Biochemist: The target is a DUF3757 domain-containing protein from Oceanospirillales: MLFKGVLLGLLLVSQWTLAAESEIYLLGRFTYKGTPVSQAVILTDKRVTELEQCRDFVRYQVRGTKRGKNYYRHYVRAQRKGVNIVAHYSCIETSLNVSRWNAHDFYDKVYLVDLRSGQHFTRYADTNSCWAAIRKDPDKHSRKLYCAKMNQTLLPVE

The starting design is a 65-residue minibinder: MKMTEKERQELLEILRQQLRDAKKVLARHIANADKVSPQYYRDIVREIIILIDALKDIIEWLESQ

Modelled complex:
Amino acid sequence: MLFKGVLLGLLLVSQWTLAAESEIYLLGRFTYKGTPVSQAVILTDKRVTELEQCRDFVRYQVRGTKRGKNYYRHYVRAQRKGVNIVAHYSCIETSLNVSRWNAHDFYDKVYLVDLRSGQHFTRYADTNSCWAAIRKDPDKHSRKLYCAKMNQTLLPVE
Amino acid sequence: MKMTEKERQELLEILRQQLRDAKKVLARHIANADKVSPQYYRDIVREIIILIDALKDIIEWLESQ
Repeated sequence: MLFKGVLLGLLLVSQWTLAAESEIYLLGRFTYKGTPVSQAVILTDKRVTELEQCRDFVRYQVRGTKRGKNYYRHYVRAQRKGVNIVAHYSCIETSLNVSRWNAHDFYDKVYLVDLRSGQHFTRYADTNSCWAAIRKDPDKHSRKLYCAKMNQTLLPVE
Repeated sequence: MKMTEKERQELLEILRQQLRDAKKVLARHIANADKVSPQYYRDIVREIIILIDALKDIIEWLESQ
């Protein structure tokens, strides 16, 4: 009786402690120079399964290349109007369920992106409410804390 | 980044004009939708809408400074 009760308890705890497997992603942030206005994309490549491989991929195959520029090609009209885009890339590891990026979708989902300790994404109703959350943060000037519009969903598994 | 009030107002006027211009360009593409392929039309309209949305956000940010 006591042994069987302990076994049942262990199974329940094991079920509750099961977490979704983490994956490595490329996070691109594309900011209108001189403003906090950003878009972001989260991309994967099956050949990149470790953080160091992702960092090498960014350094040698994305940053300053045609491939990297294609991630924000939809800004071409803005750049013709003299609006400069600054691109920043990060490698992240997360267990969130990230929807497939589609360059042709609208960027209508606002996220607070927090990379200071882990990788945290919080959905906000609009850009103003996200900026308000940053202004209240004691580390509000951190380059690892920002608001971005995305065309992807980031949901907990389940 | 420190910006004088005069510089801020000057930038706002530039961005507001760009927003007005982008809205006119959008209207022109909508009016000429039947003169291009459906895929080209959707791509161009999407790009213009993205630009309009971004300009609105930048203007709103500057107004809150």

How does it sit?

Structural biologist: Every structure and effect on binding here comes from computation, not experiment. The binder leans mainly on its second helix. Its Arg46 and Ile49 meet target Phe106, Leu51 rests on target Arg77 and Ala78, and Ala54 and Ile58 touch target Tyr32. Its Asp57 forms a salt bridge with target Lys149, while Trp61 lies against target Thr35, Pro36 and Trp131.

Biochemist: Is Ala54His predicted to give the target a stronger partner than the start?

Structural biologist: No, an equivalent one. Histidine adds a hydrogen bond to target Tyr32 and reaches Gln39, but the binder shifts, its Ile50 trading target His74 for Arg77 and Ala78. The start remains the running best.

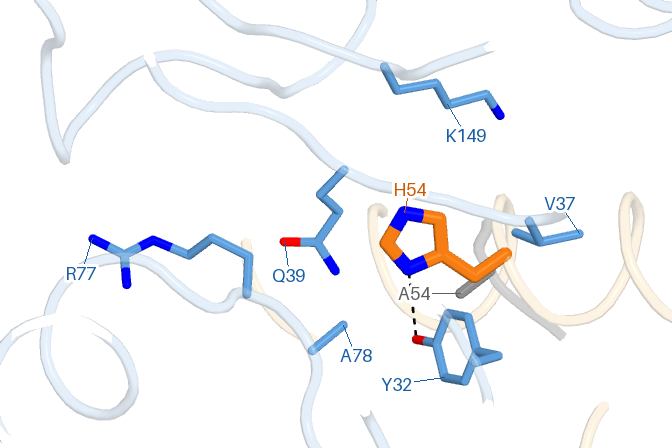
Ala54His near target Tyr32 and Gln39, with the old side chain gray, the new one orange and target residues blue. Only one of the repeated predictions is pictured each time, with dashes for its possible hydrogen bonds; the discussion ignores those that don't recur across predictions.

Biochemist: Would Asp43Leu/Arg46Leu be a stronger or weaker candidate?

Structural biologist: Weaker, by prediction. On helix 2, Asp43 only grazes target His104, but Arg46 hydrogen-bonds to that loop, which a leucine side chain cannot do. The variant cannot be placed reliably, so that explanation is tentative.

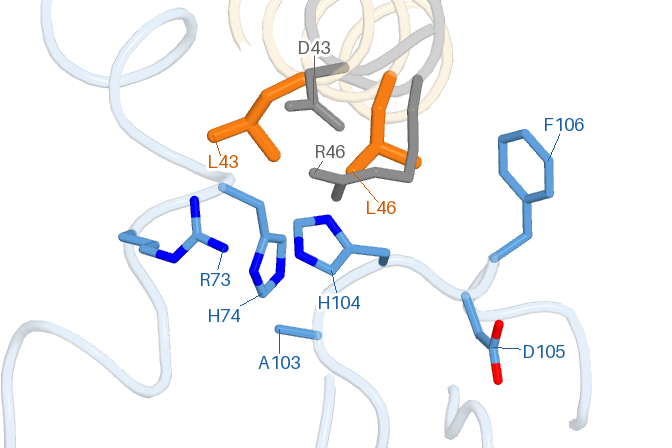
Asp43Leu/Arg46Leu laid onto the earlier pose, near target His104 and Phe106.

Biochemist: Is the binder expected to be worse after Ile49Leu/Ala54His?

Structural biologist: Yes, worse, and its placement is uncertain. Since Ala54His alone is neutral, suspicion falls on reshaping the binder's contact with target Phe106 at position 49, or on the combination.

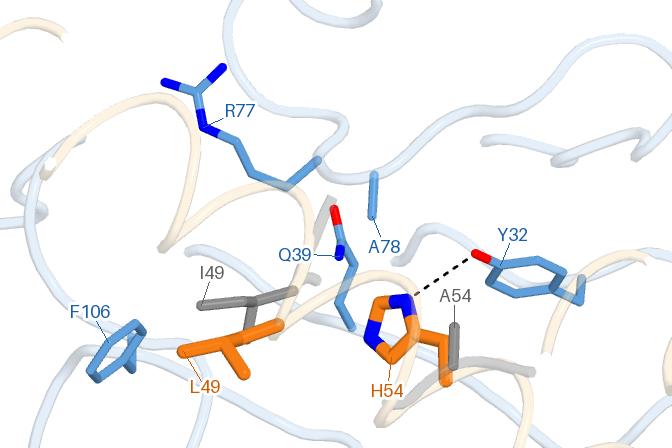
Ile49Leu/Ala54His with target Tyr32, Gln39 and Phe106.

Biochemist: Is Ala54Phe predicted to improve on the running best?

Structural biologist: Yes, greatly. Where alanine touches only target Tyr32, phenylalanine also reaches Val37, Ser38, Gln39, Ala78 and Ile85. Its ring probably fills a partly hydrophobic pocket that suits polar histidine less well. This becomes the running best.

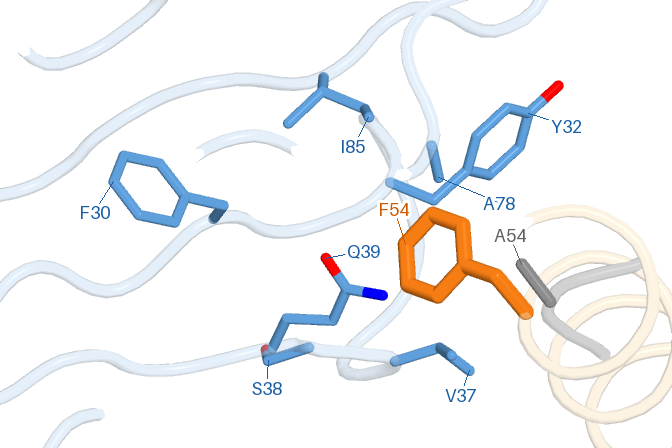
Ala54Phe among target Tyr32, Val37, Gln39 and Ile85.

Biochemist: Does Ile30Lys compromise predicted binding?

Structural biologist: No, it matches the running best, which stays. Neither side chain at this helix 1 position keeps any contact with the target.

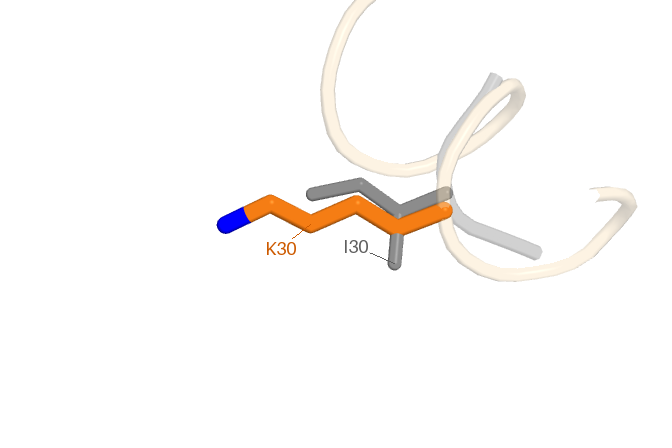
Ile30Lys, with no target residue close enough to draw.

Biochemist: Does Phe54Trp make a stronger partner in the model?

Structural biologist: No, a far weaker one. Tryptophan keeps phenylalanine's neighbors, adds target Phe30 and Thr31, and hydrogen-bonds to Gln39. However, binder Leu11 loses target Tyr32, and binder Ile50 loses target Phe106. The larger ring may overfill the pocket and disturb the surrounding fit.

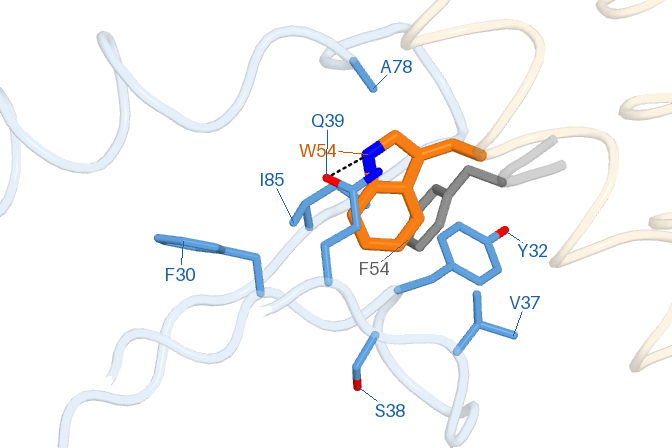
Phe54Trp among target Phe30, Tyr32 and Gln39.

Biochemist: Would Leu55His/Asp57Asn be stronger or weaker?

Structural biologist: Much weaker in the prediction, with no dependable placement. On helix 2, Leu55 brushes target Val83 and Asp57 pairs with target Lys149. Removing that charge or making position 55 polar could each be responsible.

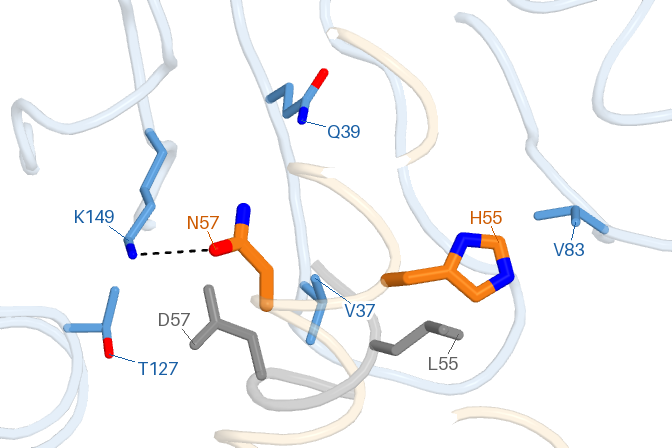
Leu55His/Asp57Asn near target Val83 and Lys149.

Biochemist: Is modelled binding worse after Ile50Leu/Leu51Phe?

Structural biologist: Yes, far worse. Binder position 50 keeps target Phe106 but loses Arg77 and Tyr107. Phe51 adds target Val83, while binder Phe54 loses target Ser38. Both substitutions remain hydrophobic, so shape seems to matter, though their effects cannot be separated.

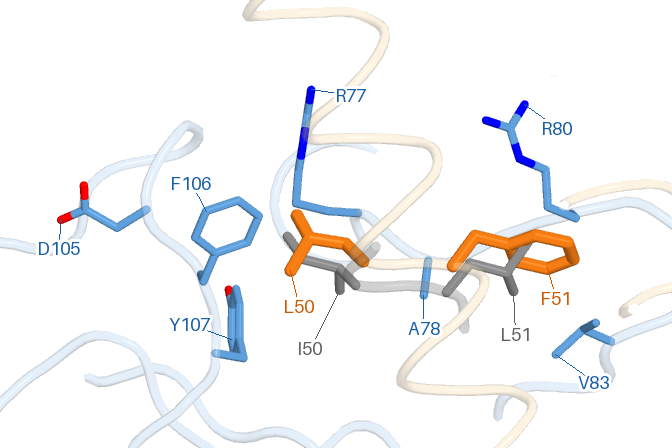
Ile50Leu/Leu51Phe with target Arg77, Val83, Phe106 and Tyr107.

Biochemist: Is Arg46Asn/Glu60Thr a predicted improvement?

Structural biologist: No, a step backward. Asn46 hydrogen-bonds to the backbone of target His104 but gives up arginine's packing against that residue. Farther along helix 2, Thr60 skims target Asn128, where Glu60 has no lasting contact in the running best. The shorter reach at 46 may be the cost.

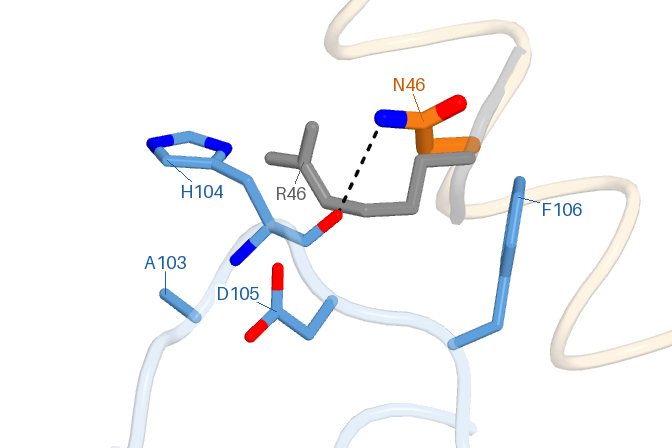
Arg46Asn beside target His104 and Phe106.

Biochemist: Does Arg46Lys/Ile48Leu compromise computed binding?

Structural biologist: Yes, it does. Lys46 still lies against target His104 and Phe106 and adds a backbone hydrogen bond, while either residue at binder position 48 just grazes target Arg80. These contacts don't explain the decline.

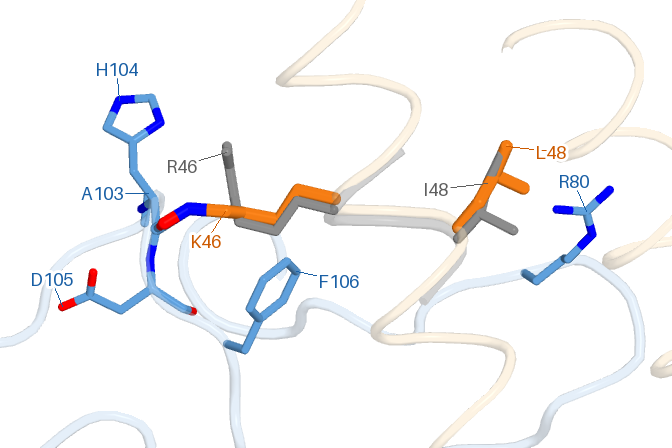
Arg46Lys/Ile48Leu near target Arg80, His104 and Phe106.

Biochemist: Should we expect a stronger partner from Leu51Glu/Asp57Leu?

Structural biologist: No, a much weaker one. Glu51 loses leucine's hold on target Ala78 and Arg80. Leu57 touches target Val37, Thr127 and Lys149 but cannot form the salt bridge. Either loss could outweigh the added packing.

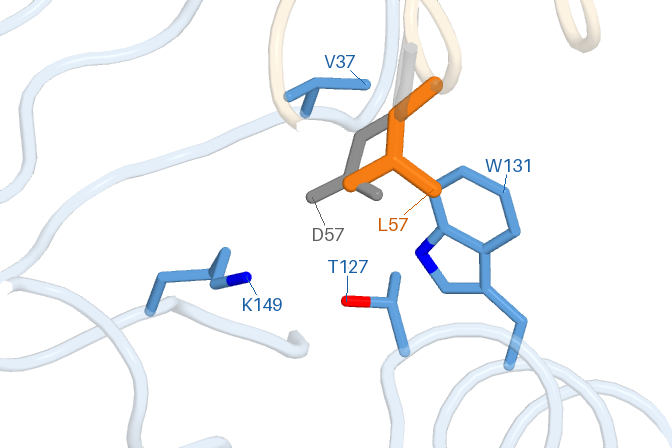
Asp57Leu with target Val37, Thr127 and Lys149.

Biochemist: Would Val25Glu/Ile58Val be a stronger or weaker candidate?

Structural biologist: Stronger, the prediction suggests. On helix 1, Glu25 turns a position without steady contact into a salt bridge with target Arg77. Val58 retains target Tyr32 and Val37, and binder Gln18 gains hydrogen bonds to target Tyr32 and the Gly82 backbone. The trial isolates neither substitution, and both join the running best.

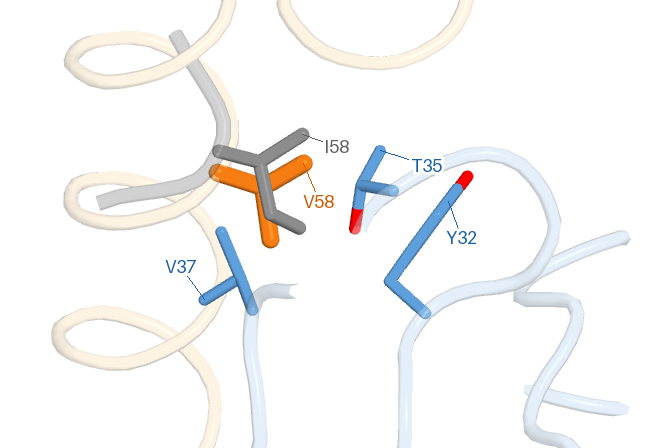
Ile58Val beside target Tyr32, Thr35 and Val37.

Biochemist: Is the binder predicted to be worse after Val58Thr/Trp61Ala?

Structural biologist: Yes, worse. Thr58 keeps valine's contacts and adds target Thr35. Trp61 covers target Thr35, Pro36, Val37 and Trp131, whereas alanine reaches only Pro36, so lost coverage is a plausible contributor.

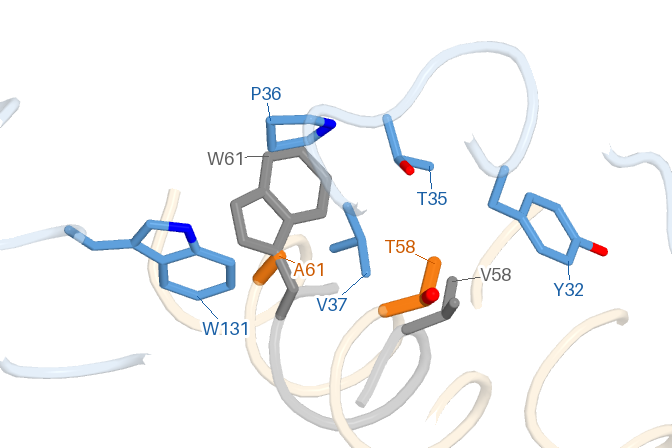
Val58Thr/Trp61Ala with target Tyr32, Pro36 and Trp131.

Biochemist: Is Trp61Ser alone an improvement in the model?

Structural biologist: No, a large step backward. Serine touches target Pro36 and Trp131 but loses Thr35 and Val37, and binder Gln18 loses its bond to target Tyr32. Both trials at position 61 suggest that this patch favors a broad nonpolar surface.

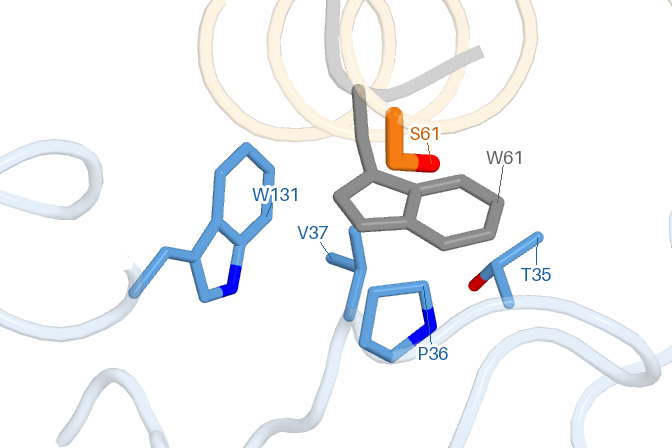
Trp61Ser near target Thr35, Pro36, Val37 and Trp131.

Biochemist: Does Met1Phe compromise expected binding?

Structural biologist: No, it comes out level. In the binder's terminal loop, methionine hardly reaches target Thr35, while phenylalanine lies along Gly34, Thr35 and Pro36. Contacts from a potentially mobile chain end may be worth little. Met1 stays.

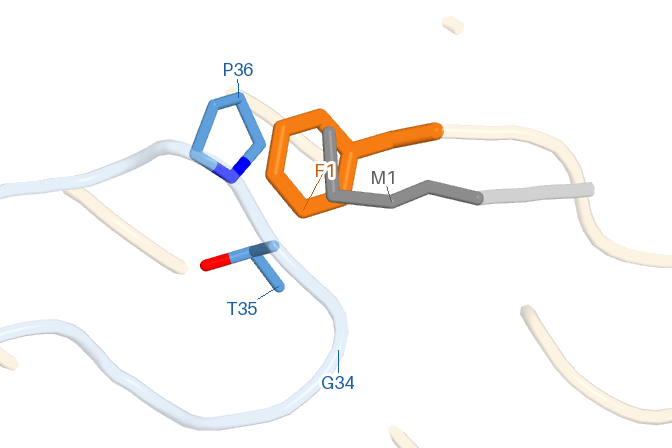
Met1Phe beside target Gly34, Thr35 and Pro36.

Biochemist: Does Leu11Val/Leu51Asp give the target a stronger predicted partner?

Structural biologist: No, a far weaker one. On helix 1, Val11 loses leucine's faint contact with target Tyr32 and Thr35. Asp51 exchanges packing against target Tyr75 and Ala78 for a salt bridge with Arg80. The binder shifts and its Gln18 loses its hydrogen bonds. As with Glu51, charge may be a poor replacement for hydrophobic packing here.

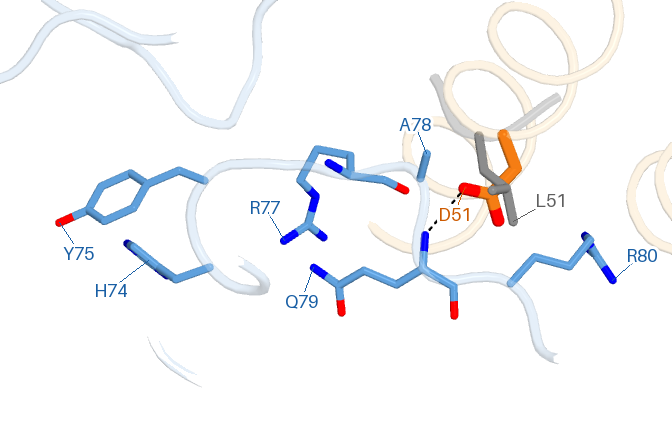
Leu51Asp among target Tyr75, Ala78 and Arg80.

Biochemist: Would Leu15Val/Glu60Tyr be stronger or weaker?

Structural biologist: Stronger, as modelled. Val15, on helix 1, touches target Tyr32 as leucine does. Tyr60 replaces an unengaged glutamate, hydrogen-bonding to target Asn128 and resting against it and Trp131. A ring with a hydroxyl plausibly suits that mixed surface, although Val15 may contribute too. Both enter the running best.

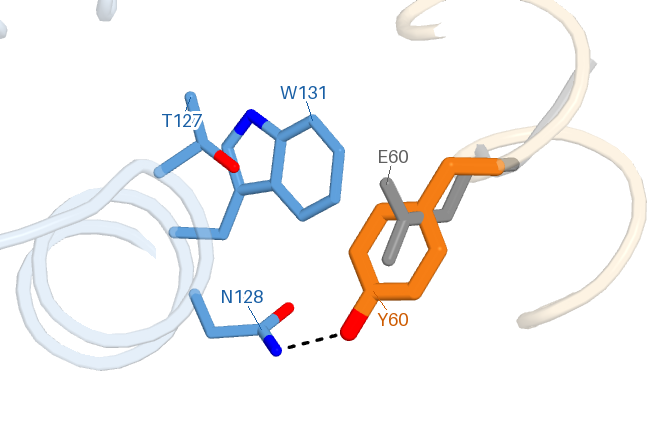
Glu60Tyr with target Thr127, Asn128 and Trp131.

Biochemist: Is predicted binding worse after Val15Phe/Glu47Gln?

Structural biologist: Yes, much worse. Glu47, on helix 2, forms salt bridges with target Arg73 and Arg77 and a hydrogen bond with His104, and neutral glutamine keeps none of them. Phe15 adds target Val83, but binder Gln18 loses its hydrogen bonds. Lost charge, crowding or both could be responsible.

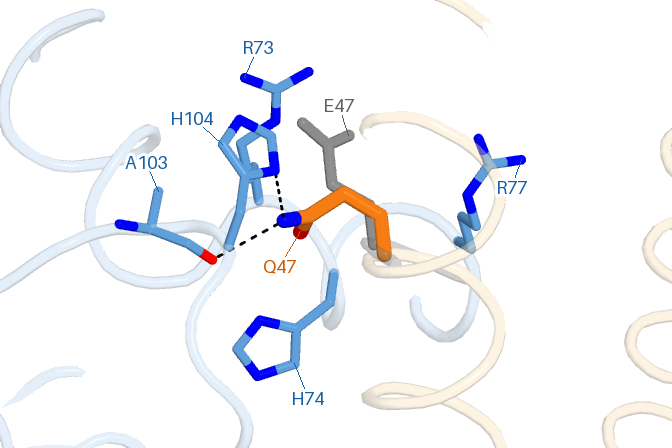
Glu47Gln near target Arg73, Arg77 and His104.

Biochemist: Which design is best overall?

Structural biologist: The one carrying Leu15Val/Val25Glu/Ala54Phe/Ile58Val/Glu60Tyr, which has a confidently modelled interface and is predicted to bind far better than the start: MKMTEKERQELLEIVRQQLRDAKKELARHIANADKVSPQYYRDIVREIIILIDFLKDVIYWLESQ

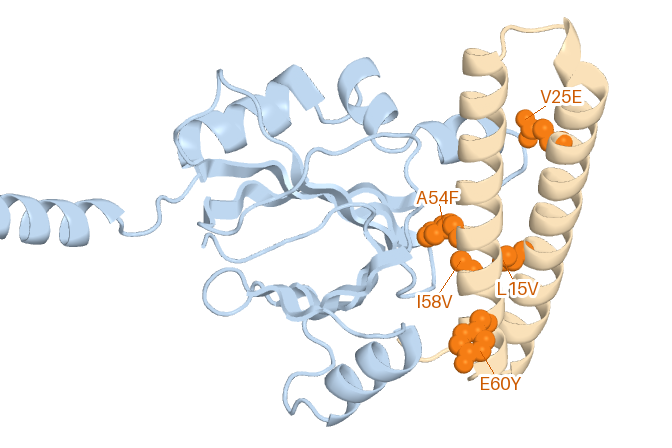
The final complex, target pale blue and binder pale orange, with side chains that differ from the start as orange spheres.

Biochemist: What does this target want from a binder?

Structural biologist: The predictions favor a closely fitted hydrophobic face on helix 2. The clearest evidence, from single substitutions, supports phenylalanine at 54, in the pocket by target Tyr32, and tryptophan at 61, across target Pro36 and Trp131. Paired substitutions suggest keeping binder Ile49, Ile50 and Leu51, with Arg46 against the target's His104 loop and Tyr60 beside target Asn128. Valine appears sufficient at binder positions 15 and 58.

Around that face, the predictions favor acidic binder residues opposite the target's positive charges: Glu25 facing Arg77, Glu47 facing Arg73 and Arg77, and Asp57 facing Lys149. They argue against oversizing position 54, shrinking 61, placing an acid at 51 or neutralizing 47 and 57. Extra contacts alone, as Phe54Trp and Met1Phe show, do not ensure better predicted binding.